The target was a bacterial lysozyme, with this sequence: MAESGSTNAERLLEQLRRDEGAVRDRDGRHAAYRCPAGKLTIGYGHNLEANPLPGMGEGATMVEHEAAKLLERDAELVTGQVLRALPWSITLDFPRFAVLVNMAFNMGIAGLCSFTGTLADVKRGDYAGAARRMRASKWAFQVKERARRLIRQMETGQWQ

The starting design was a 64-residue minibinder: SLFETLVEVMMDTVAAKGKTLSREEAEKLVAPIAEALKYGPPKDPEKRKKVKESKEIYKKLLEN

In silico complex, binder last:
Amino acid sequence: MAESGSTNAERLLEQLRRDEGAVRDRDGRHAAYRCPAGKLTIGYGHNLEANPLPGMGEGATMVEHEAAKLLERDAELVTGQVLRALPWSITLDFPRFAVLVNMAFNMGIAGLCSFTGTLADVKRGDYAGAARRMRASKWAFQVKERARRLIRQMETGQWQ
Amino acid sequence: SLFETLVEVMMDTVAAKGKTLSREEAEKLVAPIAEALKYGPPKDPEKRKKVKESKEIYKKLLEN
């Protein structure tokens, strides 16, 4: 449902906000927290240990528009990482390209690149094959609902 | 910016293939691609055609 007011960038950011979630204080501000991997995190999945922000540590907060802007920056960075590591991905339809970006956002670019069989299938247009490999991965069992949506998106080429 | 990121990526990936793409050439290829990545397929048929053409040019530069 990519209507006149909804861009590819907006759809990707919407999916990332849904998939990364947020931890908020009682005033509705984003509050720093420890992710399941133990990393200091704020906003929509921003790893403060990997990508420090000035003055942002334990106890840090930020308002919604700051978190939204930070996510835009992070998504742009990850998009560049995907295109640099997988230049052929520029030819994909955007919903399938967004699957690769979401996965890289989740597991890091090195993690995405370790999916060699999946990526080979995507490169040659075998999206059903790519979806099967994604479904069989440890990653899919670990992130469950996120993986199910991304697998359907890879398989169908439709936003999920 | 996404535009500048893509310009660098395009120049670097083409250089890795032993070819040369000037910054001016990269900027011309990137402009329609970056717009389409950000805003989606343009409604104007001529702009859609330019996106396709720019992607094809880049794809061919990455081939042997």

All structures and binding effects described here were predicted by computation, and none was measured.

## Variant 1: L6S/A36S

The double substitution L6S/A36S scored above the starting design and became the current lead. In binder helix 1, Leu6 had rested against target Leu83, whereas the smaller serine only grazed Leu83 and Ile90. In helix 2, Ala36 had made a backbone hydrogen bond to target Asn8, and Ser36 held no lasting contact.

Helix 1 also changed partners: binder Leu2 left target Glu76 and joined binder Thr5 against target Leu83, while binder Val9 traded Leu83 for Pro87. The losses at the edited sites did not explain the gain, and neither substitution could be credited separately.

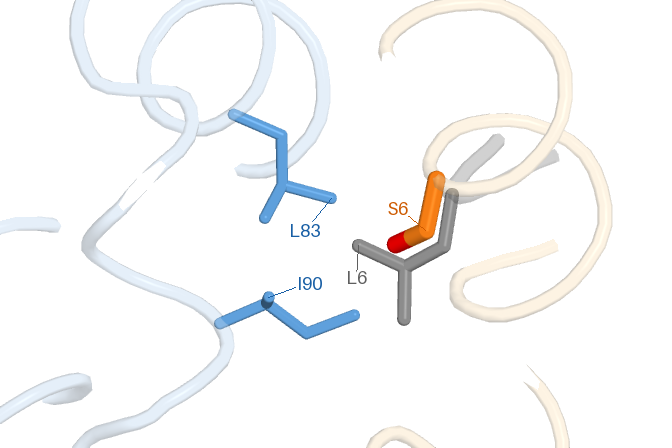
L6S beside target Leu83 and Ile90, with the old binder overlaid on the new pose, the old side chain in gray, the new one in orange and target residues in blue. Throughout, dashed lines are the polar contacts of just the one model drawn; a bond that most other predictions lack is treated as absent in the text.

## Variant 2: K55R

K55R ranked far worse than the current lead. Lys55, in binder helix 3, had lain against target Thr91 and hydrogen-bonded to its backbone. Arginine made only glancing contact with Thr91 and Leu92. The charge was unchanged, so the broad guanidinium group probably fitted this stretch of backbone less well than lysine's compact amine.

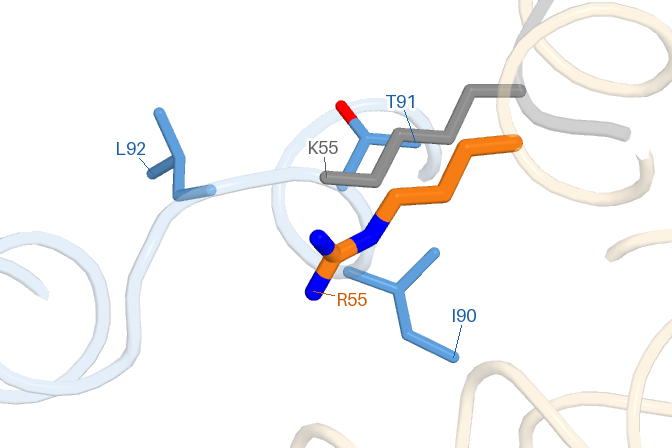
K55R with target Ile90, Thr91 and Leu92.

## Variant 3: L37I

The predicted effect of L37I was negative, and it was dropped. Leu37, in binder helix 2, had nestled against a hydrophobic patch formed by target Ile90, Phe94 and Phe97. Isoleucine kept Ile90, Phe94 and the backbone hydrogen bond to target Asn8, but lost Phe97. Branching closer to the backbone may have shortened its reach, although contacts along helix 1 shifted too.

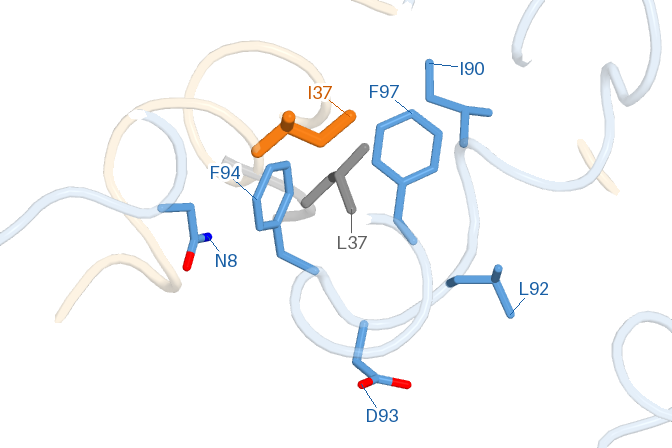
L37I among target Asn8, Ile90, Phe94 and Phe97.

## Variant 4: L37W

L37W was computed to be favorable and was carried forward alongside L6S/A36S. Tryptophan preserved leucine's contacts with target Asn8, Ile90, Phe94 and Phe97, and added a hydrogen bond to the backbone of target Leu92. An indole offers both a broad nonpolar face and an NH donor, which likely suited an aromatic patch bordered by accessible backbone.

In helix 1, binder Val9 returned from target Pro87 to Leu83, which binder Leu2 and Thr5 left, and binder Thr13 settled against Pro87.

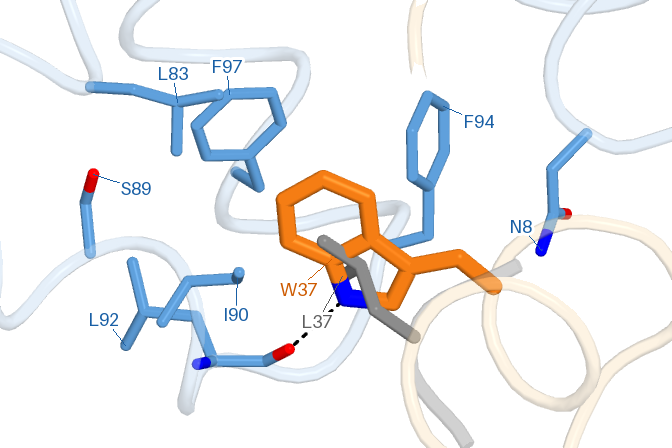
L37W with target Asn8, Ile90, Leu92, Phe94 and Phe97.

## Variant 5: K38L/L62F

K38L/L62F scored far below the current lead. Binder Lys38 had leaned on target Thr7 and shared a main-chain hydrogen bond with Asn8, but leucine merely brushed that region. In helix 3, Phe62 met target Pro87 and Trp88 just as Leu62 had. Elsewhere, binder Lys55 lost its hold on target Thr91, and binder Val9 replaced Thr13 against target Pro87. The local losses made position 38 the likelier culprit, but the substitutions were not separated.

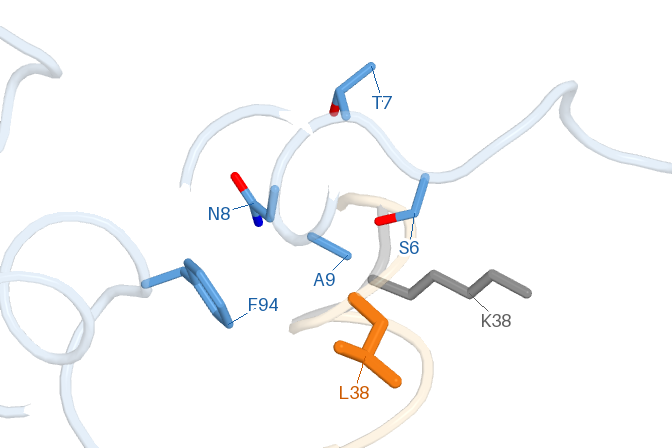
K38L near target Thr7, Asn8, Ala9 and Phe94.

## Variant 6: Y58K

Y58K had a large negative predicted effect. Tyr58, in binder helix 3, had covered target Ile90, and with lysine there the complex could not be modelled reliably. Replacing a flat aromatic ring with a flexible, charged chain plausibly removed important support from the hydrophobic part of the interface.

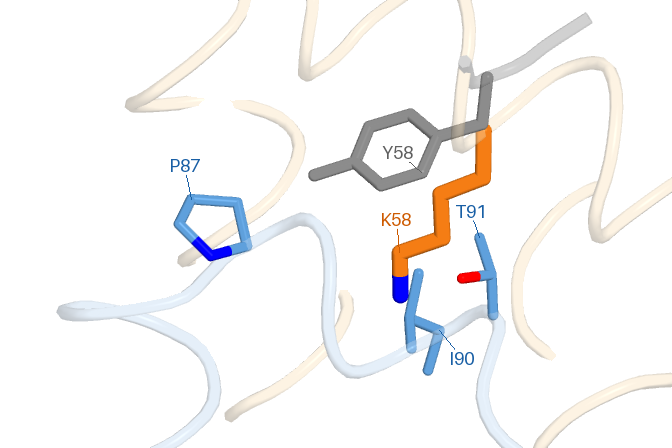
Y58K with target Pro87, Ile90 and Thr91.

## Variant 7: K38F

With K38F, the design ranked worse than the current lead. Phenylalanine retained the main-chain hydrogen bond to target Asn8, but sat against Ala9 instead of Thr7. Since that bond survived, the result suggested that the lysine side chain mattered in its own right, perhaps through its fit along Thr7.

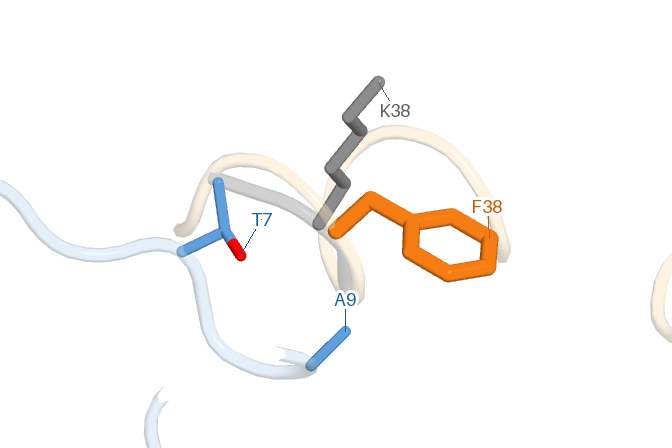
K38F beside target Thr7 and Ala9.

## Variant 8: V9W

V9W was computed to be strongly unfavorable. Binder Val9 had been tucked against target Leu83 and Arg84, and the tryptophan variant gave no trustworthy binding arrangement. The likely reading was that helix 1 lay too close to the target here to accommodate so large a ring.

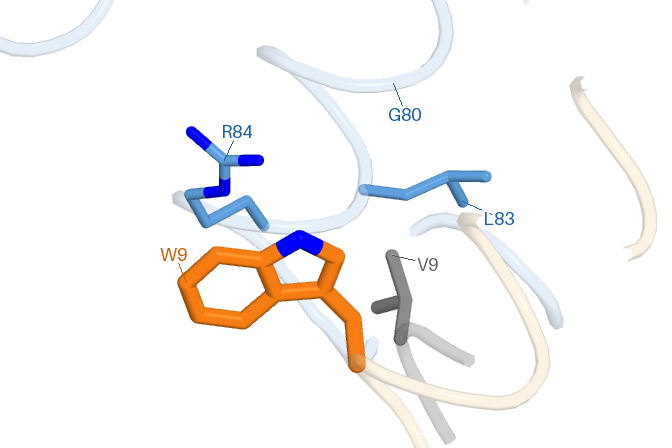
V9W with target Gly80, Leu83 and Arg84.

## Variant 9: K38R

K38R scored below the current lead. Arginine only skimmed target Thr7 and Asn8, without lysine's main-chain hydrogen bond, and neighboring binder Tyr39 also came away from Thr7. Positive charge alone was apparently not enough. As with leucine and phenylalanine, the replacement gave up close contact with Thr7.

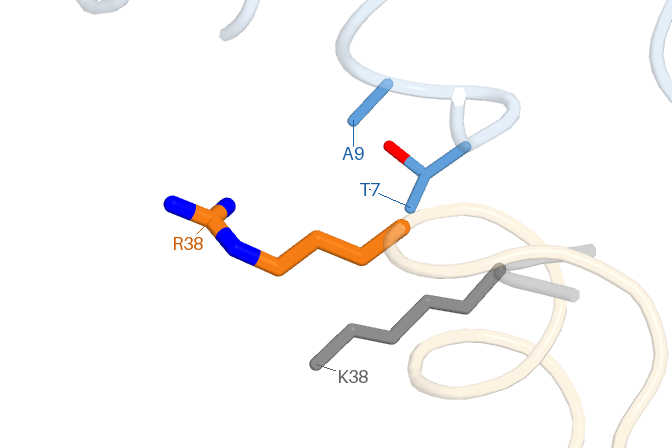
K38R next to target Thr7 and Ala9.

## Variant 10: S1M/L2G

At the binder's N-terminus, S1M/L2G had a negative predicted effect. Ser1 had made a backbone hydrogen bond to target Glu76, while Leu2 lay loosely near target Glu76, Thr79 and Leu83. Afterward, Met1 rested on Thr79 and Gly2 took over the bond to Glu76. These contacts did not explain the decline. Glycine may have loosened the start of helix 1, but it was not tested alone.

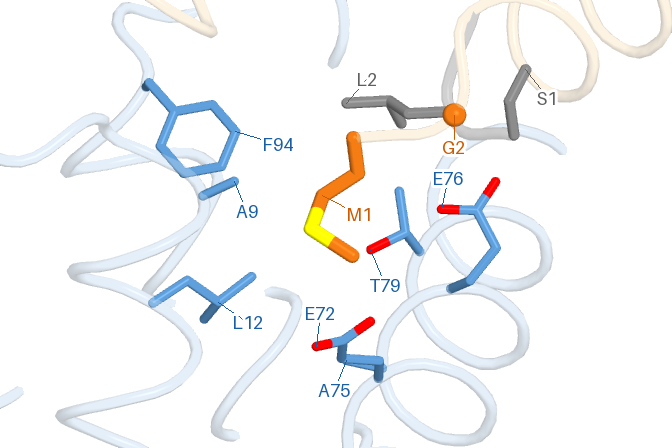
S1M/L2G near target Glu76 and Thr79, with the old binder overlaid on the new pose.

## Variant 11: K55R

K55R, this time in a binder carrying Trp37, ranked worse than the current lead. Arginine stayed against target Thr91 but exchanged the hydrogen bond to its backbone for bonds to the backbone of Ile90 and Leu92. Binder Leu2 also gained contact with target Thr79. Both arginine variants lacked the Thr91 bond, which suggested that this particular geometry was worth more than additional polar contacts nearby.

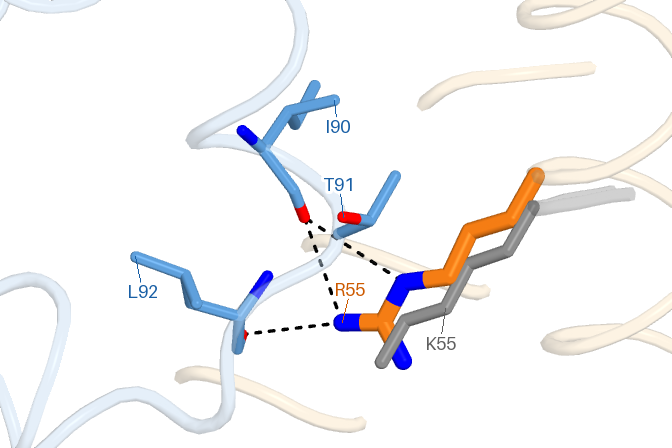
K55R alongside target Ile90, Thr91 and Leu92.

## Variant 12: T5H

T5H was computed to be unfavorable. Thr5, in binder helix 1, had scarcely reached target Gly80, and histidine made fuller contact with it. No contact was lost, so the interface offered no clear reason for the outcome.

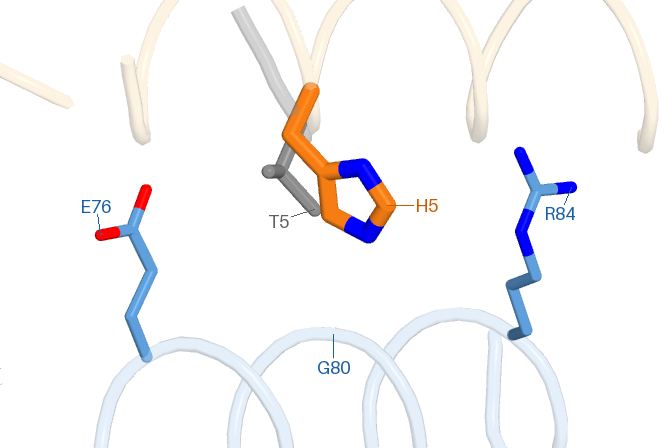
T5H with target Glu76, Gly80 and Arg84.

## Variant 13: L62G

L62G scored below the current lead. Binder Leu62 had lain across target Pro87 and Trp88, while glycine kept only a faint contact with Pro87. Binder Trp37 and Lys55 also lost their hydrogen bonds to the backbone of target Leu92 and Thr91, respectively, and new contacts elsewhere did not compensate. Removing the side chain and making helix 3 more flexible may both have altered how the binder sat.

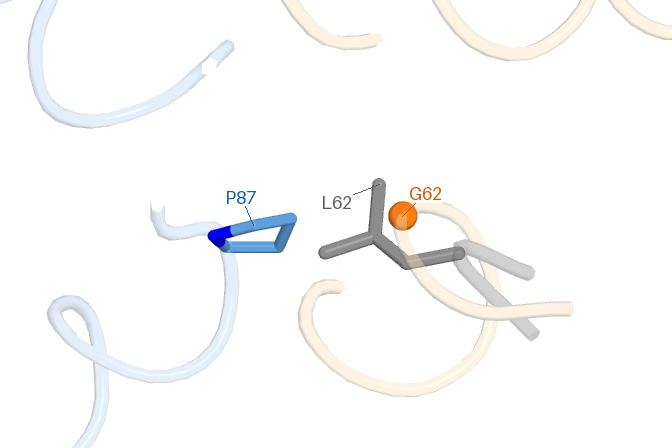
L62G beside target Pro87, with the old binder overlaid on the new pose.

## Variant 14: V9W/K38N

The pair V9W/K38N ranked far worse than the current lead. Binder Val9 had engaged target Leu83 and Arg84, and binder Lys38 had engaged target Thr7 and Asn8, but the variant could not be placed on the target with any certainty. V9W alone had behaved the same way, so little could be learned about asparagine at position 38.

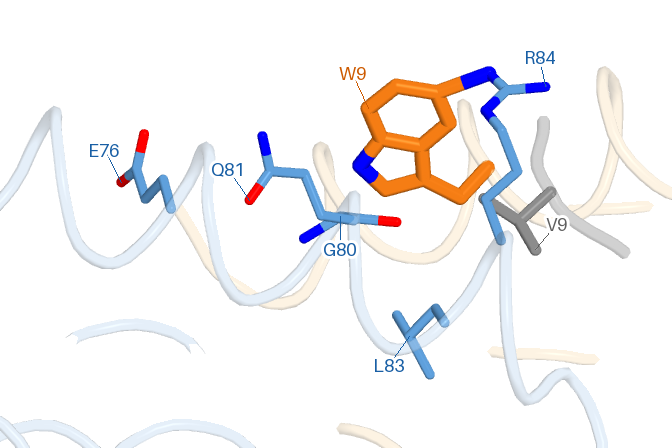
V9W among target Gly80, Gln81, Leu83 and Arg84.

## Variant 15: V9E/W37N

For V9E/W37N, the predicted effect was strongly negative. Binder Glu9 stayed against target Leu83 and Arg84 and added a salt bridge to the arginine. Binder Asn37 kept the backbone bond to target Asn8 and contact with Phe94, but lost Ile90, Phe97 and the bond to Leu92. Uncovering the hydrophobic patch seemed the likelier cause, though placing a charge beside Leu83 could also have carried a cost.

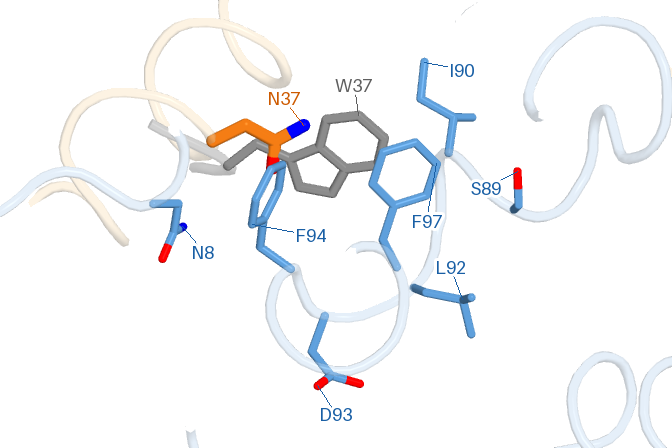
W37N with target Asn8, Ile90, Leu92, Phe94 and Phe97.

## Variant 16: S6L

S6L, which restored the starting residue, scored far above the current lead and was kept. Serine had hardly reached target Leu83 and Ile90, whereas leucine fitted against both, presumably burying their nonpolar surfaces. Binder Val9 extended its contacts to target Pro87 and Ile90, and binder Tyr58 gained a hydrogen bond to the Pro87 backbone, although binder Leu62 lost contact with that proline.

Ser6 had arrived as half of a favorable pair, yet leucine was much preferred when compared directly in this background. The earlier gain may have come from A36S, or the preference may have changed once Trp37 was present.

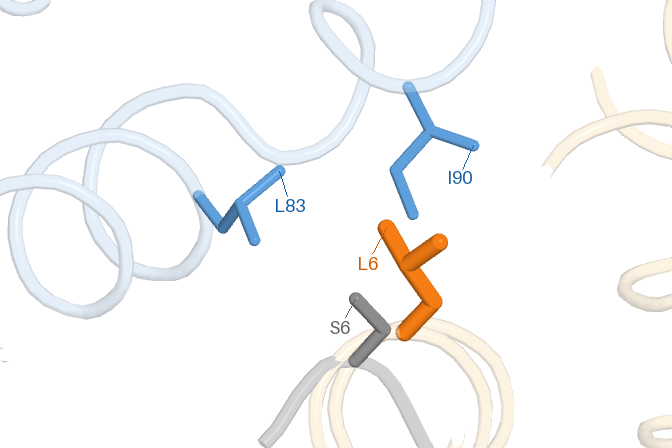
S6L beside target Leu83 and Ile90.

## Variant 17: E8D/M10Q

E8D/M10Q was computed to be strongly unfavorable relative to the current lead. Glu8, in binder helix 1, had formed a salt bridge with target Arg84, which the shorter aspartate only just approached. Binder position 10 had marginal contact with target Ile90 as either methionine or glutamine. The contacts that binder Val9 and Tyr58 had gained with S6L disappeared, while binder Leu62 regained target Pro87. The lost salt bridge could have been responsible, as could a polar glutamine disturbing the binder's own core.

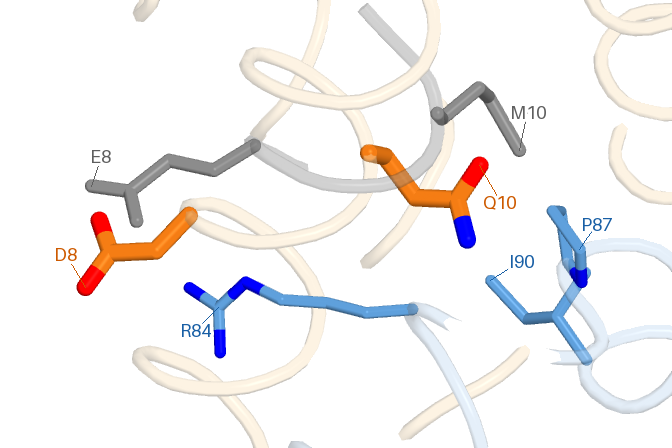
E8D/M10Q with target Arg84, Pro87 and Ile90.

## The final design and what the target favored

The best design overall was variant 16, which differed from the start only by A36S/L37W. It ranked far better than the starting design, and its interface was predicted with confidence.

Its sequence was: SLFETLVEVMMDTVAAKGKTLSREEAEKLVAPIAESWKYGPPKDPEKRKKVKESKEIYKKLLEN

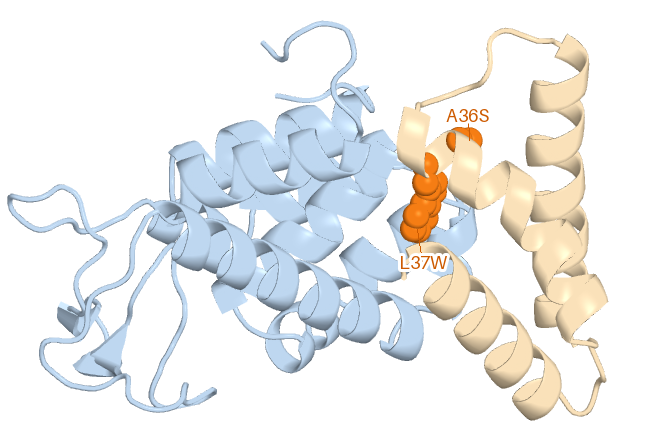
The whole final complex, with the target in pale blue, the binder in pale orange and the side chains of A36S/L37W as orange spheres.

The predictions favored a binder that covered the target's nonpolar surface at Leu83, Pro87, Ile90, Phe94 and Phe97 with side chains sized to each site. The clearest preferences were tryptophan at binder position 37, which combined hydrophobic contact with a hydrogen bond to the target backbone, and leucine at position 6. A compact valine suited position 9, tyrosine suited 58, and leucine at 62 met target Trp88. Binder Thr13, Ile33 and Lys59 also lay in the interface but were never varied, and the contribution of Ser36 was never isolated.

Around that center, the models favored lysine at binder positions 38 and 55, facing target Thr7 and Thr91, respectively. The acidic binder residues Glu8 and Asp12 paired with target Arg84, although neither was tested alone.

The predictions argued against great bulk at binder position 9, isoleucine at 37, serine at 6 alongside Trp37, histidine at 5, lysine at 58 and glycine at 62. They also disfavored arginine in place of Lys38 or Lys55, where shape appeared to matter beyond charge.